User: Which surface of its target does this nanobody cover? The target is a pentapeptide repeat-containing protein from Hyphomicrobiales, possibly just one domain of it.

Target sequence: MTQAARGETRREFRIDLSGTFIRRTDLSNADLEGADLRGADCAFVNFRGANLRDAMLDGTNLKGADLTGVRNLTRAQIARAIIDDQTILPSALAE

Starting nanobody: DVQLVESGGGSVQAGGSLRLSCAASGRISDFKTMAWFRQAPGKEREFVVAIKISDSSTSYADSVKGRFTISVDNAKDTVYLQMNSLKPEDTAVYYCAAFRRPDREPEENEYWGLGTQVTVSS

A model of the two together, with the target as the first chain:
Amino acid sequence: MTQAARGETRREFRIDLSGTFIRRTDLSNADLEGADLRGADCAFVNFRGANLRDAMLDGTNLKGADLTGVRNLTRAQIARAIIDDQTILPSALAE
Amino acid sequence: DVQLVESGGGSVQAGGSLRLSCAASGRISDFKTMAWFRQAPGKEREFVVAIKISDSSTSYADSVKGRFTISVDNAKDTVYLQMNSLKPEDTAVYYCAAFRRPDREPEENEYWGLGTQVTVSS
């Protein structure tokens, strides 16, 4: 069964930033729903208020990133990423 | 070594339009993603829009959705940003960026232009 058989679903992801080097960039309030960020270097990126619903974060470098107020991010997504003591998690996931 | 040169910036009244160009010194088909970012004085560089070169899929910042459109001319190795319904909040230096597939050194996977100024007066 293919994805196309499930209806009028748009493309699986809106943008491919996988493996890119975008350290220290402001992605605040960006619509990153379904974005492919696997393996991207997002160290010290500002994600404040960004929409990360269904974004692929496998191996994403989020060391030092600011995820304050990020929308629709799940614990399962963040568990696939690389974080450190400087990563700021949204309050719902700070535990 | 690829260079990105932005042009098309300028001053415009609120509600007006501008079209930015980003000419690459190499083939844009060698990149997986091209994007526009902007930076206003005293702020970090902000994401505006990105396009996946292979299939033209796009992602926009919420603040520009419906007003800005990215497009690509592969024959000219140029990416465009059509900016309509401009607001004073859009005032910034606009930067073009290009990202390769990540396979080697980070400094060979990403390129940035020097930017073009856009000023929107009320």
């Amino acid at each position: 069964m293919t994805q196309a058989a499930r209806g009028e679903t748009r493309r699986e992801f809106r943008i491919d930033l996988s493996g890119t080097f975008i350290r220290r960039t402001d992605l605040s309030n960006a619509d990153l729903e379904g974005a492919d960020l696997r393996g991207a270097d997002c160290a010290f990126v500002n994600f404040r208020g960004a929409n990360l619903r269904d974004a692929m974060l496998d191996g994403t470098n989020l060391k030092g990133a600011d995820l304050t107020g990020v929308r629709n991010l799940t614990r399962a997504q963040i568990a696939r990423a690389i974080i450190d003591d400087q990563t700021i998690l949204p309050s719902a996931l700070a535990e | 070594d690829v260079q990105l040169v932005e042009s098309g910036g300028g001053s415009v009244q609120a509600g007006g339009s501008l079209r930015l160009s980003c000419a690459a010194s190499g083939r844009i088909s060698d990149f997986k993603t091209m994007a526009w970012f902007r930076q206003a004085p005293g702020k970090e560089r902000e994401f505006v829009v990105a396009i996946k070169i292979s299939d033209s899929s796009t992602s926009y910042a919420d603040s520009v959705k419906g007003r800005f459109t990215i497009s690509v001319d592969n024959a000219k190795d140029t990416v465009y940003l059509q900016m309509n319904s401009l607001k004073p909040e859009d005032t910034a230096v606009y930067y073009c960026a290009a990202f390769r597939r990540p396979d080697r050194e980070p400094e060979e996977n990403e390129y940035w232009g020097l930017g073009t100024q856009v000023t929107v007066s009320s």

Advisor: It covers loops running from target F13 to L32, plus R71, with each chain numbered sequentially rather than by an antibody scheme. The nanobody's CDR1 meets target D16 and S18, CDR2 lies along F13 to I15, and CDR3 rests on L17 and T20. Its framework covers target T25 to D31 and reaches R71. All structures and binding effects here are computed, not measured.

User: What does the first round, I51V+P102K on the nanobody, do?

Advisor: It ranks about the same, so the starting design remains the running best. I51 in CDR2 only grazes target I15, and P102 in CDR3 grazes S18 and G19, which may leave little to lose. The variant's pose is uncertain, though, so its contacts are unknown.

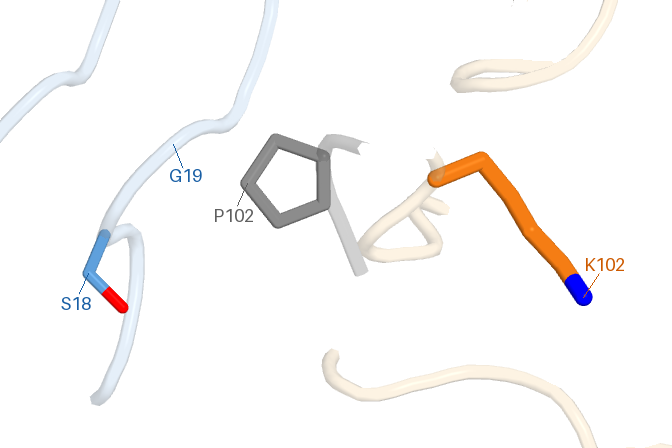
P102K near target S18 and G19, overlaid on the earlier pose, with the old side chain gray, the new one orange and target residues blue. Each close-up shows one of several predicted models, with close polar atoms joined by dashes; some don't hold up in repeat predictions, and the text doesn't count them.

User: And K52N+S56G+R101P?

Advisor: Predicted affinity rises, and all three swaps enter the running best. In CDR2, K52 lies against target F13, whereas N52 hydrogen-bonds to the backbone of R14 and D16 and touches I15. A short amide can both donate and accept hydrogen bonds, which plausibly suits exposed backbone. Positions 56 and 101 make no lasting contact before or after, but could alter loop shape, so the credit can't be assigned.

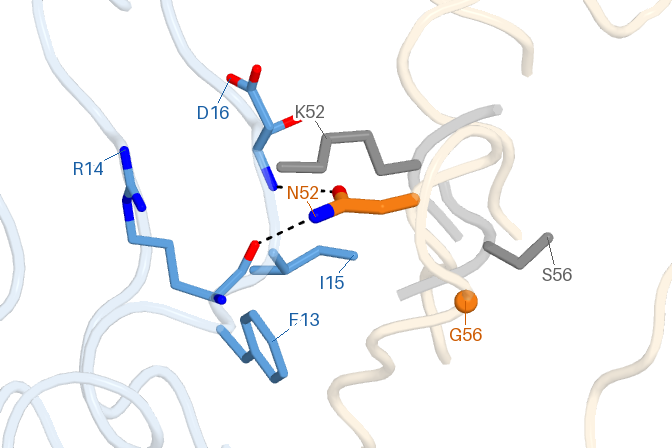
K52N and S56G with target F13, R14, I15 and D16.

User: What about N52E+T58F?

Advisor: That ranks far worse, with no reliable pose. Glutamate lacks the hydrogen-bond donor of N52 and could bring negative charge near target D16. Phenylalanine adds bulk where T58 only brushes target I15. Either might be responsible.

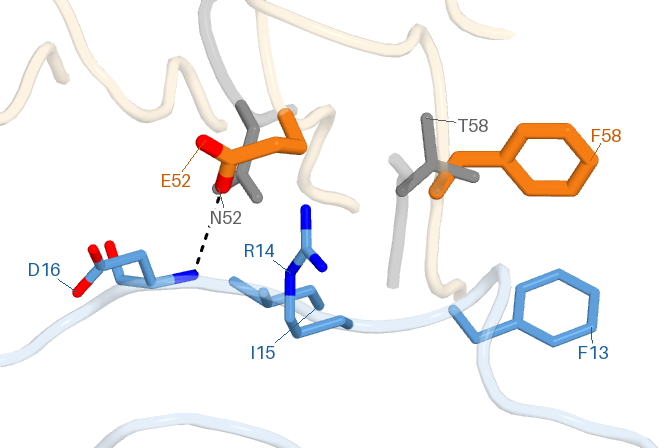
N52E and T58F with target F13 through D16.

User: How does S59W+F99M fare?

Advisor: It is predicted to bind much worse, and its placement is unclear. In the running best, S59 sits against target I15 and bonds to the D31 backbone, while F99 in CDR3 covers L17 and T20. Tryptophan may be too large for the first spot, and flexible methionine may replace a flat ring poorly.

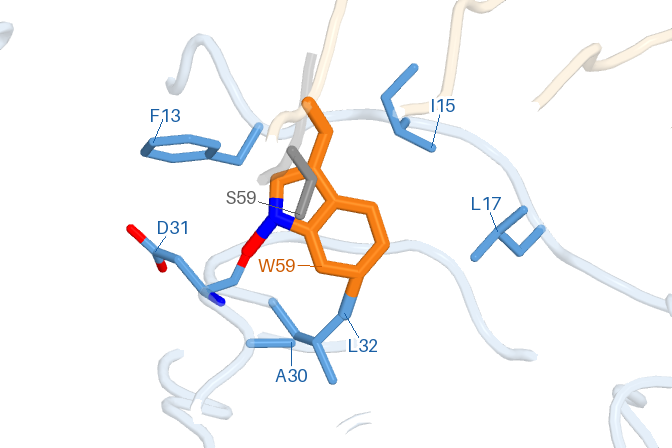
S59W among target F13, I15, L17 and A30 through L32.

User: Next is K32I+N52W.

Advisor: Predicted affinity falls sharply, and no dependable pose emerges. K32 in CDR1 forms a salt bridge with target D16 and hydrogen-bonds to both the side chain and backbone of S18. An isoleucine side chain can do none of this, and tryptophan is unlikely to reproduce the backbone bonds of N52.

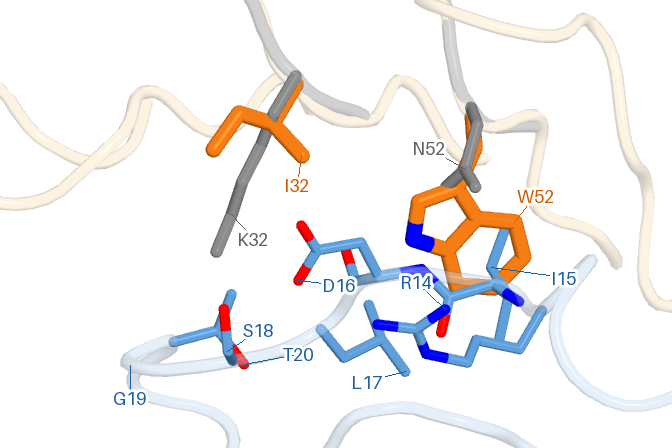
N52W and K32I overlaid on the earlier pose, beside target R14 through T20.

User: What happens with D55N+E110Q?

Advisor: It ranks far better and becomes the running best. Q110 in CDR3 lies against target F21 and bonds to its backbone, just as E110 does. N55 skims target R14 as well as F13, and N52 loses its bond to D16. These contacts don't explain the gain. Both swaps remove a negative charge, which might help near a surface carrying D16, D26 and D31.

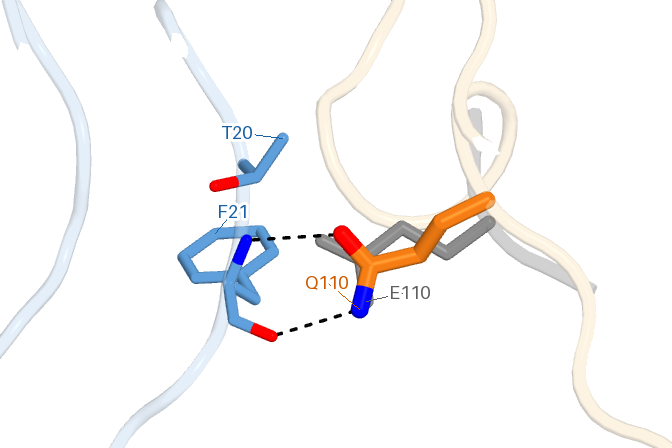
E110Q beside target T20 and F21.

User: And K32H+S59K?

Advisor: The pair is expected to hurt badly, and the pose is unresolved. Histidine is shorter than lysine and mostly neutral, so it probably can't sustain the salt bridge to target D16. Lysine at 59 might seem a match for target D31, but serine bonds to that residue's backbone, and a long chain may not fit beside I15.

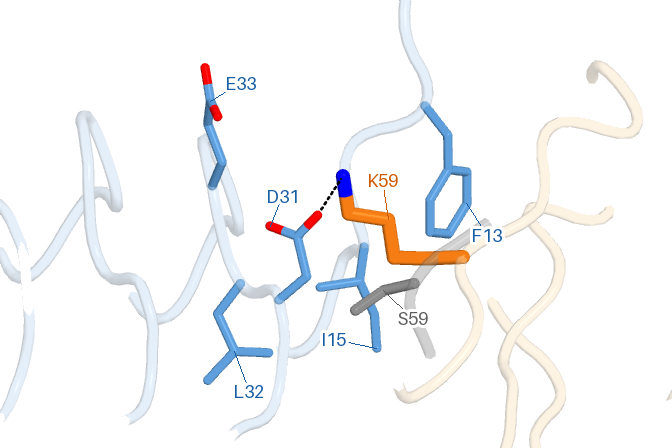
S59K with target F13, I15, D31, L32 and E33.

User: What does A50S+P102D give?

Advisor: It ranks much worse, without a trustworthy pose. A50 in CDR2 touches target I15, and P102 now rests on G19. Serine puts a hydroxyl against a hydrophobic side chain, while aspartate adds charge and frees the loop backbone. Either could cost binding in the prediction.

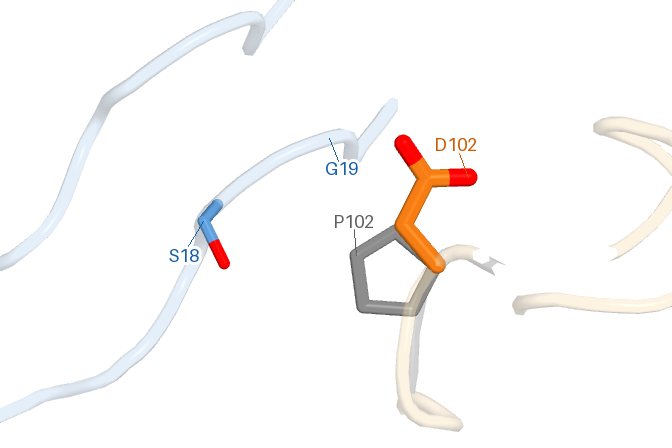
P102D near target S18 and G19.

User: How about T33I+F99Y?

Advisor: Predicted affinity drops steeply, and the nanobody shifts. T33 in CDR1 bonds to the backbone of target D16, whereas I33 has no hydroxyl and leans on L17. Y99 keeps target T20 and I22 and gains a hydrogen bond to T25, but leaves L17. Meanwhile A50 loses target I15, and N52 loses its bond to R14. The new contacts apparently don't repay the disturbance.

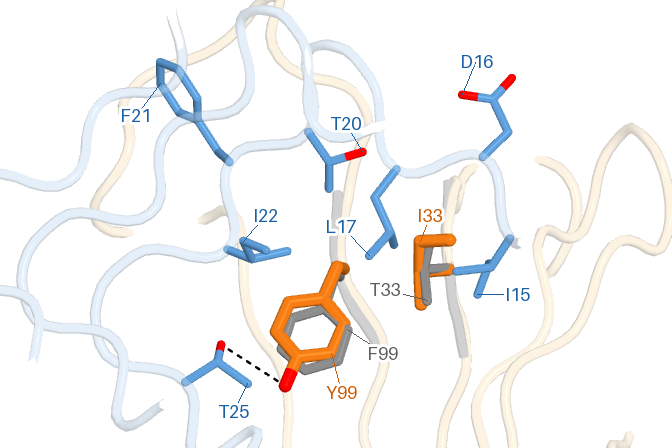
F99Y and T33I, with the old binder overlaid on the new pose, near target I15 through L17, T20 through I22 and T25.

User: And T33I+S57N+P102G?

Advisor: This is predicted to bind far worse, with no pose firm enough to read. The T33 hydroxyl is again removed, S57 in CDR2 changes where it meets target R14, and glycine takes away the proline ring lying on G19. T33I is shared with the previous round, which makes it a suspect without isolating it.

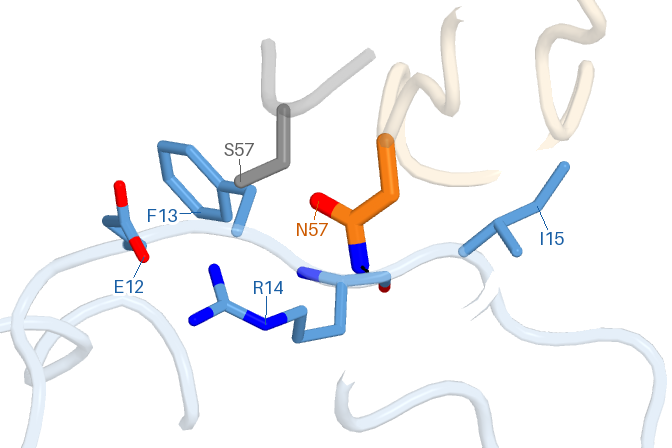
S57N beside target E12 through I15.

User: What comes of A50Q+T58N?

Advisor: It ranks far worse, and the model can't place it with confidence. Both positions border target I15, A50 closely and T58 lightly. Larger polar groups may suit that hydrophobic side chain poorly.

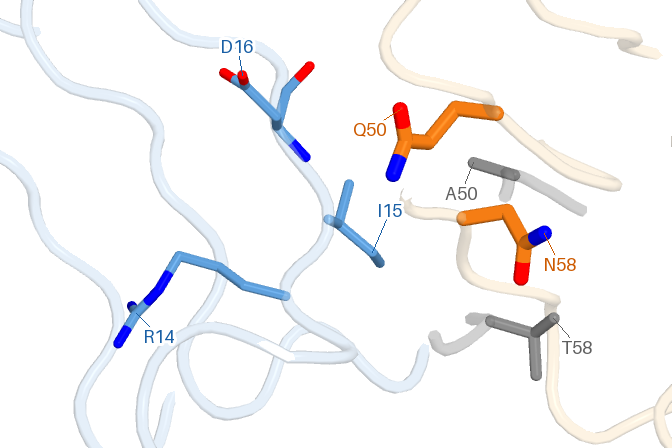
A50Q and T58N with target R14, I15 and D16.

User: What about N55D+S59A?

Advisor: It is predicted to bind better and is carried forward as the running best. Restored D55 settles against target F13. A59 keeps the contact with target I15 but gives up serine's bond to D31, so that bond appears dispensable, and small size may matter more. N52 regains its bond to target D16, while F99 loses L17. Neither swap is tested alone, but the result argues against simply stripping out negative charge.

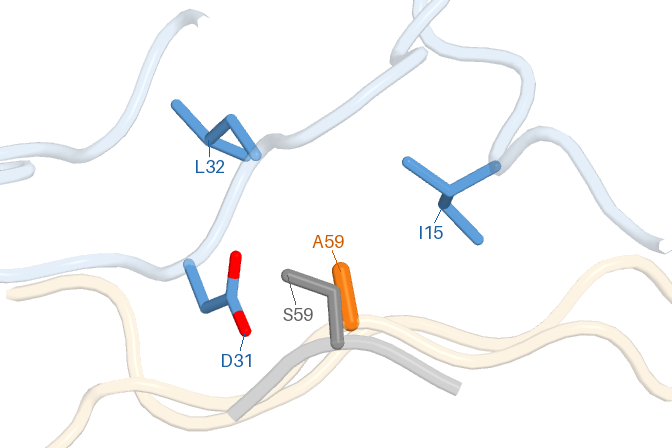
S59A with target I15, D31 and L32.

User: Next is D55V+Q110L.

Advisor: Predicted affinity falls a long way. V55 loses steady contact with target F13, and L110 only brushes F21 and I22, without glutamine's hydrogen bond to the F21 backbone. N52 also loses its bond to target D16. S57 gains a hold on target R14 and F99 returns to L17, but these seem not to offset the losses.

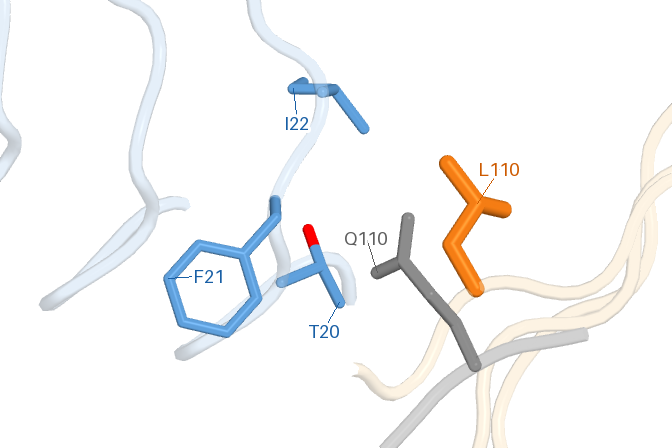
Q110L beside target T20, F21 and I22.

User: And T33M+S57L+P102S?

Advisor: It ranks much worse, in a shifted pose. M33 trades the bond to target D16 for contact with L17. L57 presses on target F13 and R14, which serine barely reaches, and S102 bonds to the backbone of G19 and F21. R100 and N109 also engage target F21. However, R45 loses its backbone bond to target D26, A50 leaves I15, and N52 releases R14. The gains around CDR3 seem to come at the expense of the original seating.

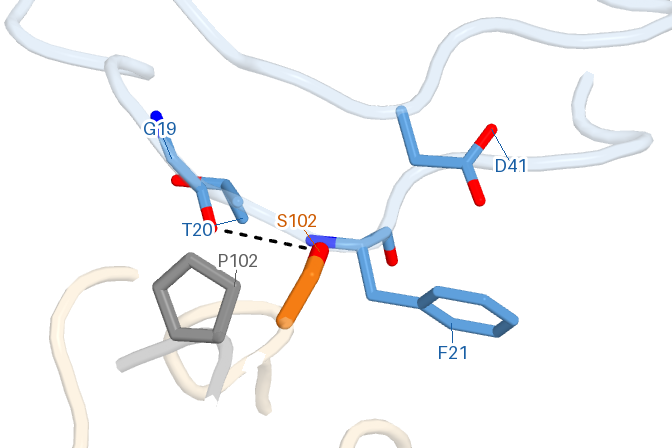
P102S, with the old binder overlaid on the new pose, near target G19, T20, F21 and D41.

User: How does K32Q+D55L+S57W do?

Advisor: It is expected to hurt severely. Q32 still hydrogen-bonds to target D16, but the salt bridge and the bonds to S18 disappear. L55 leaves target F13, and N52 loses I15 and its bond to D16. W57 spreads across target E12, F13 and R14, while F99 and P102 pick up L17 and S18. Extra packing appears a poor substitute for the polar network.

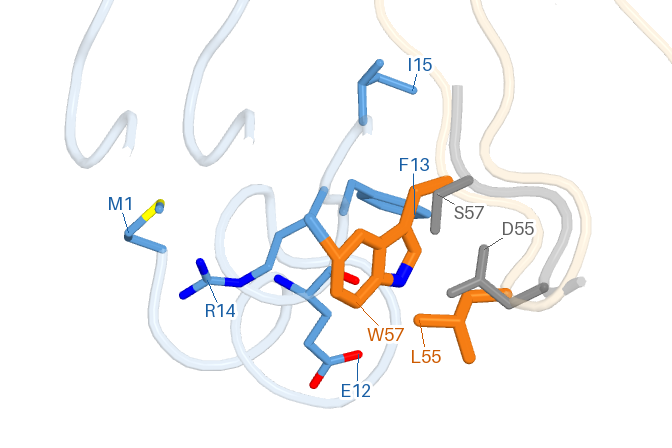
S57W and D55L with target M1 and E12 through I15.

User: What about F99L+P102K?

Advisor: It ranks far worse. F99 spans target T20 and I22, but L99 reaches only T20, and K102 merely grazes G19 where proline rests on it. P102K is part of the neutral first round, which points toward the lost ring at 99, though the background and partner swap differ.

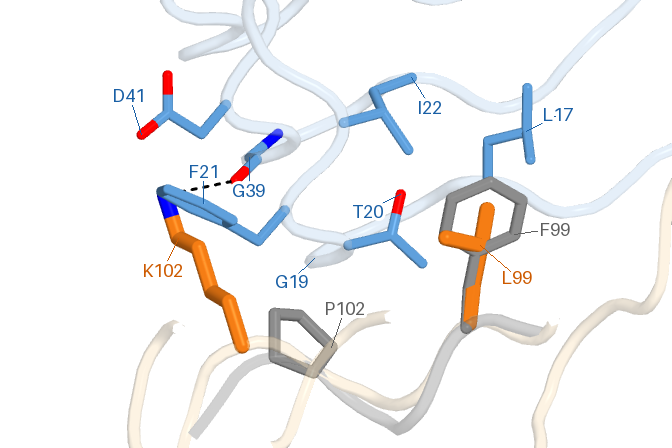
P102K and F99L, with the old binder overlaid on the new pose, near target L17, G19 through I22, G39 and D41.

User: And P102H+E107W?

Advisor: Predicted affinity is about unchanged, so the running best stands. H102 lies on target G19 as proline does, and position 107 in CDR3 has no lasting contact with either side chain. Proline at 102 therefore looks replaceable.

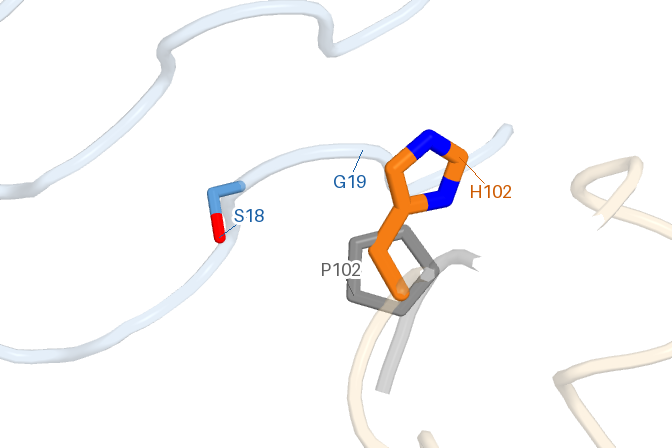
P102H near target S18 and G19.

User: Which design comes out best overall?

Advisor: The one from the N55D+S59A round, which ranks far better than the start and has a confidently predicted interface. Its net changes are K52N+S56G+S59A+R101P+E110Q.

Final nanobody: DVQLVESGGGSVQAGGSLRLSCAASGRISDFKTMAWFRQAPGKEREFVVAINISDGSTAYADSVKGRFTISVDNAKDTVYLQMNSLKPEDTAVYYCAAFRPPDREPEENQYWGLGTQVTVSS

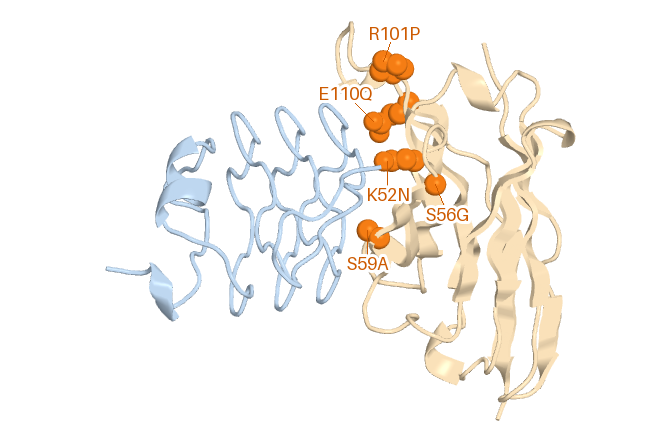
The final complex, with the target pale blue, the binder pale orange and side chains that differ from the start as orange spheres.

User: So what does this target want from a binder?

Advisor: The predictions favor polar partners for its exposed backbone and compact groups around I15, although every round combines swaps, so single-position preferences are inferences. On the nanobody, that means positively charged K32 for target D16 and S18, the T33 hydroxyl for the D16 backbone, and the short N52 amide for the R14 and D16 backbone. Small A50 and A59 flank target I15, and D55 meets F13. In CDR3, aromatic F99 covers target T20 and I22, while Q110 bonds to the F21 backbone.

The framework, never varied here, also carries the interface. Its R45 and F47 pair with the backbone of target D26, F37 touches T25, and D62 and K65 form salt bridges with R71 and D31.

The predictions disfavor designs that put long or bulky side chains at 50 or 59, replace K32, N52 or F99, or make 33, 55 or 110 hydrophobic. Added contacts tend not to pay when they come with a shifted pose or broken backbone hydrogen bonds.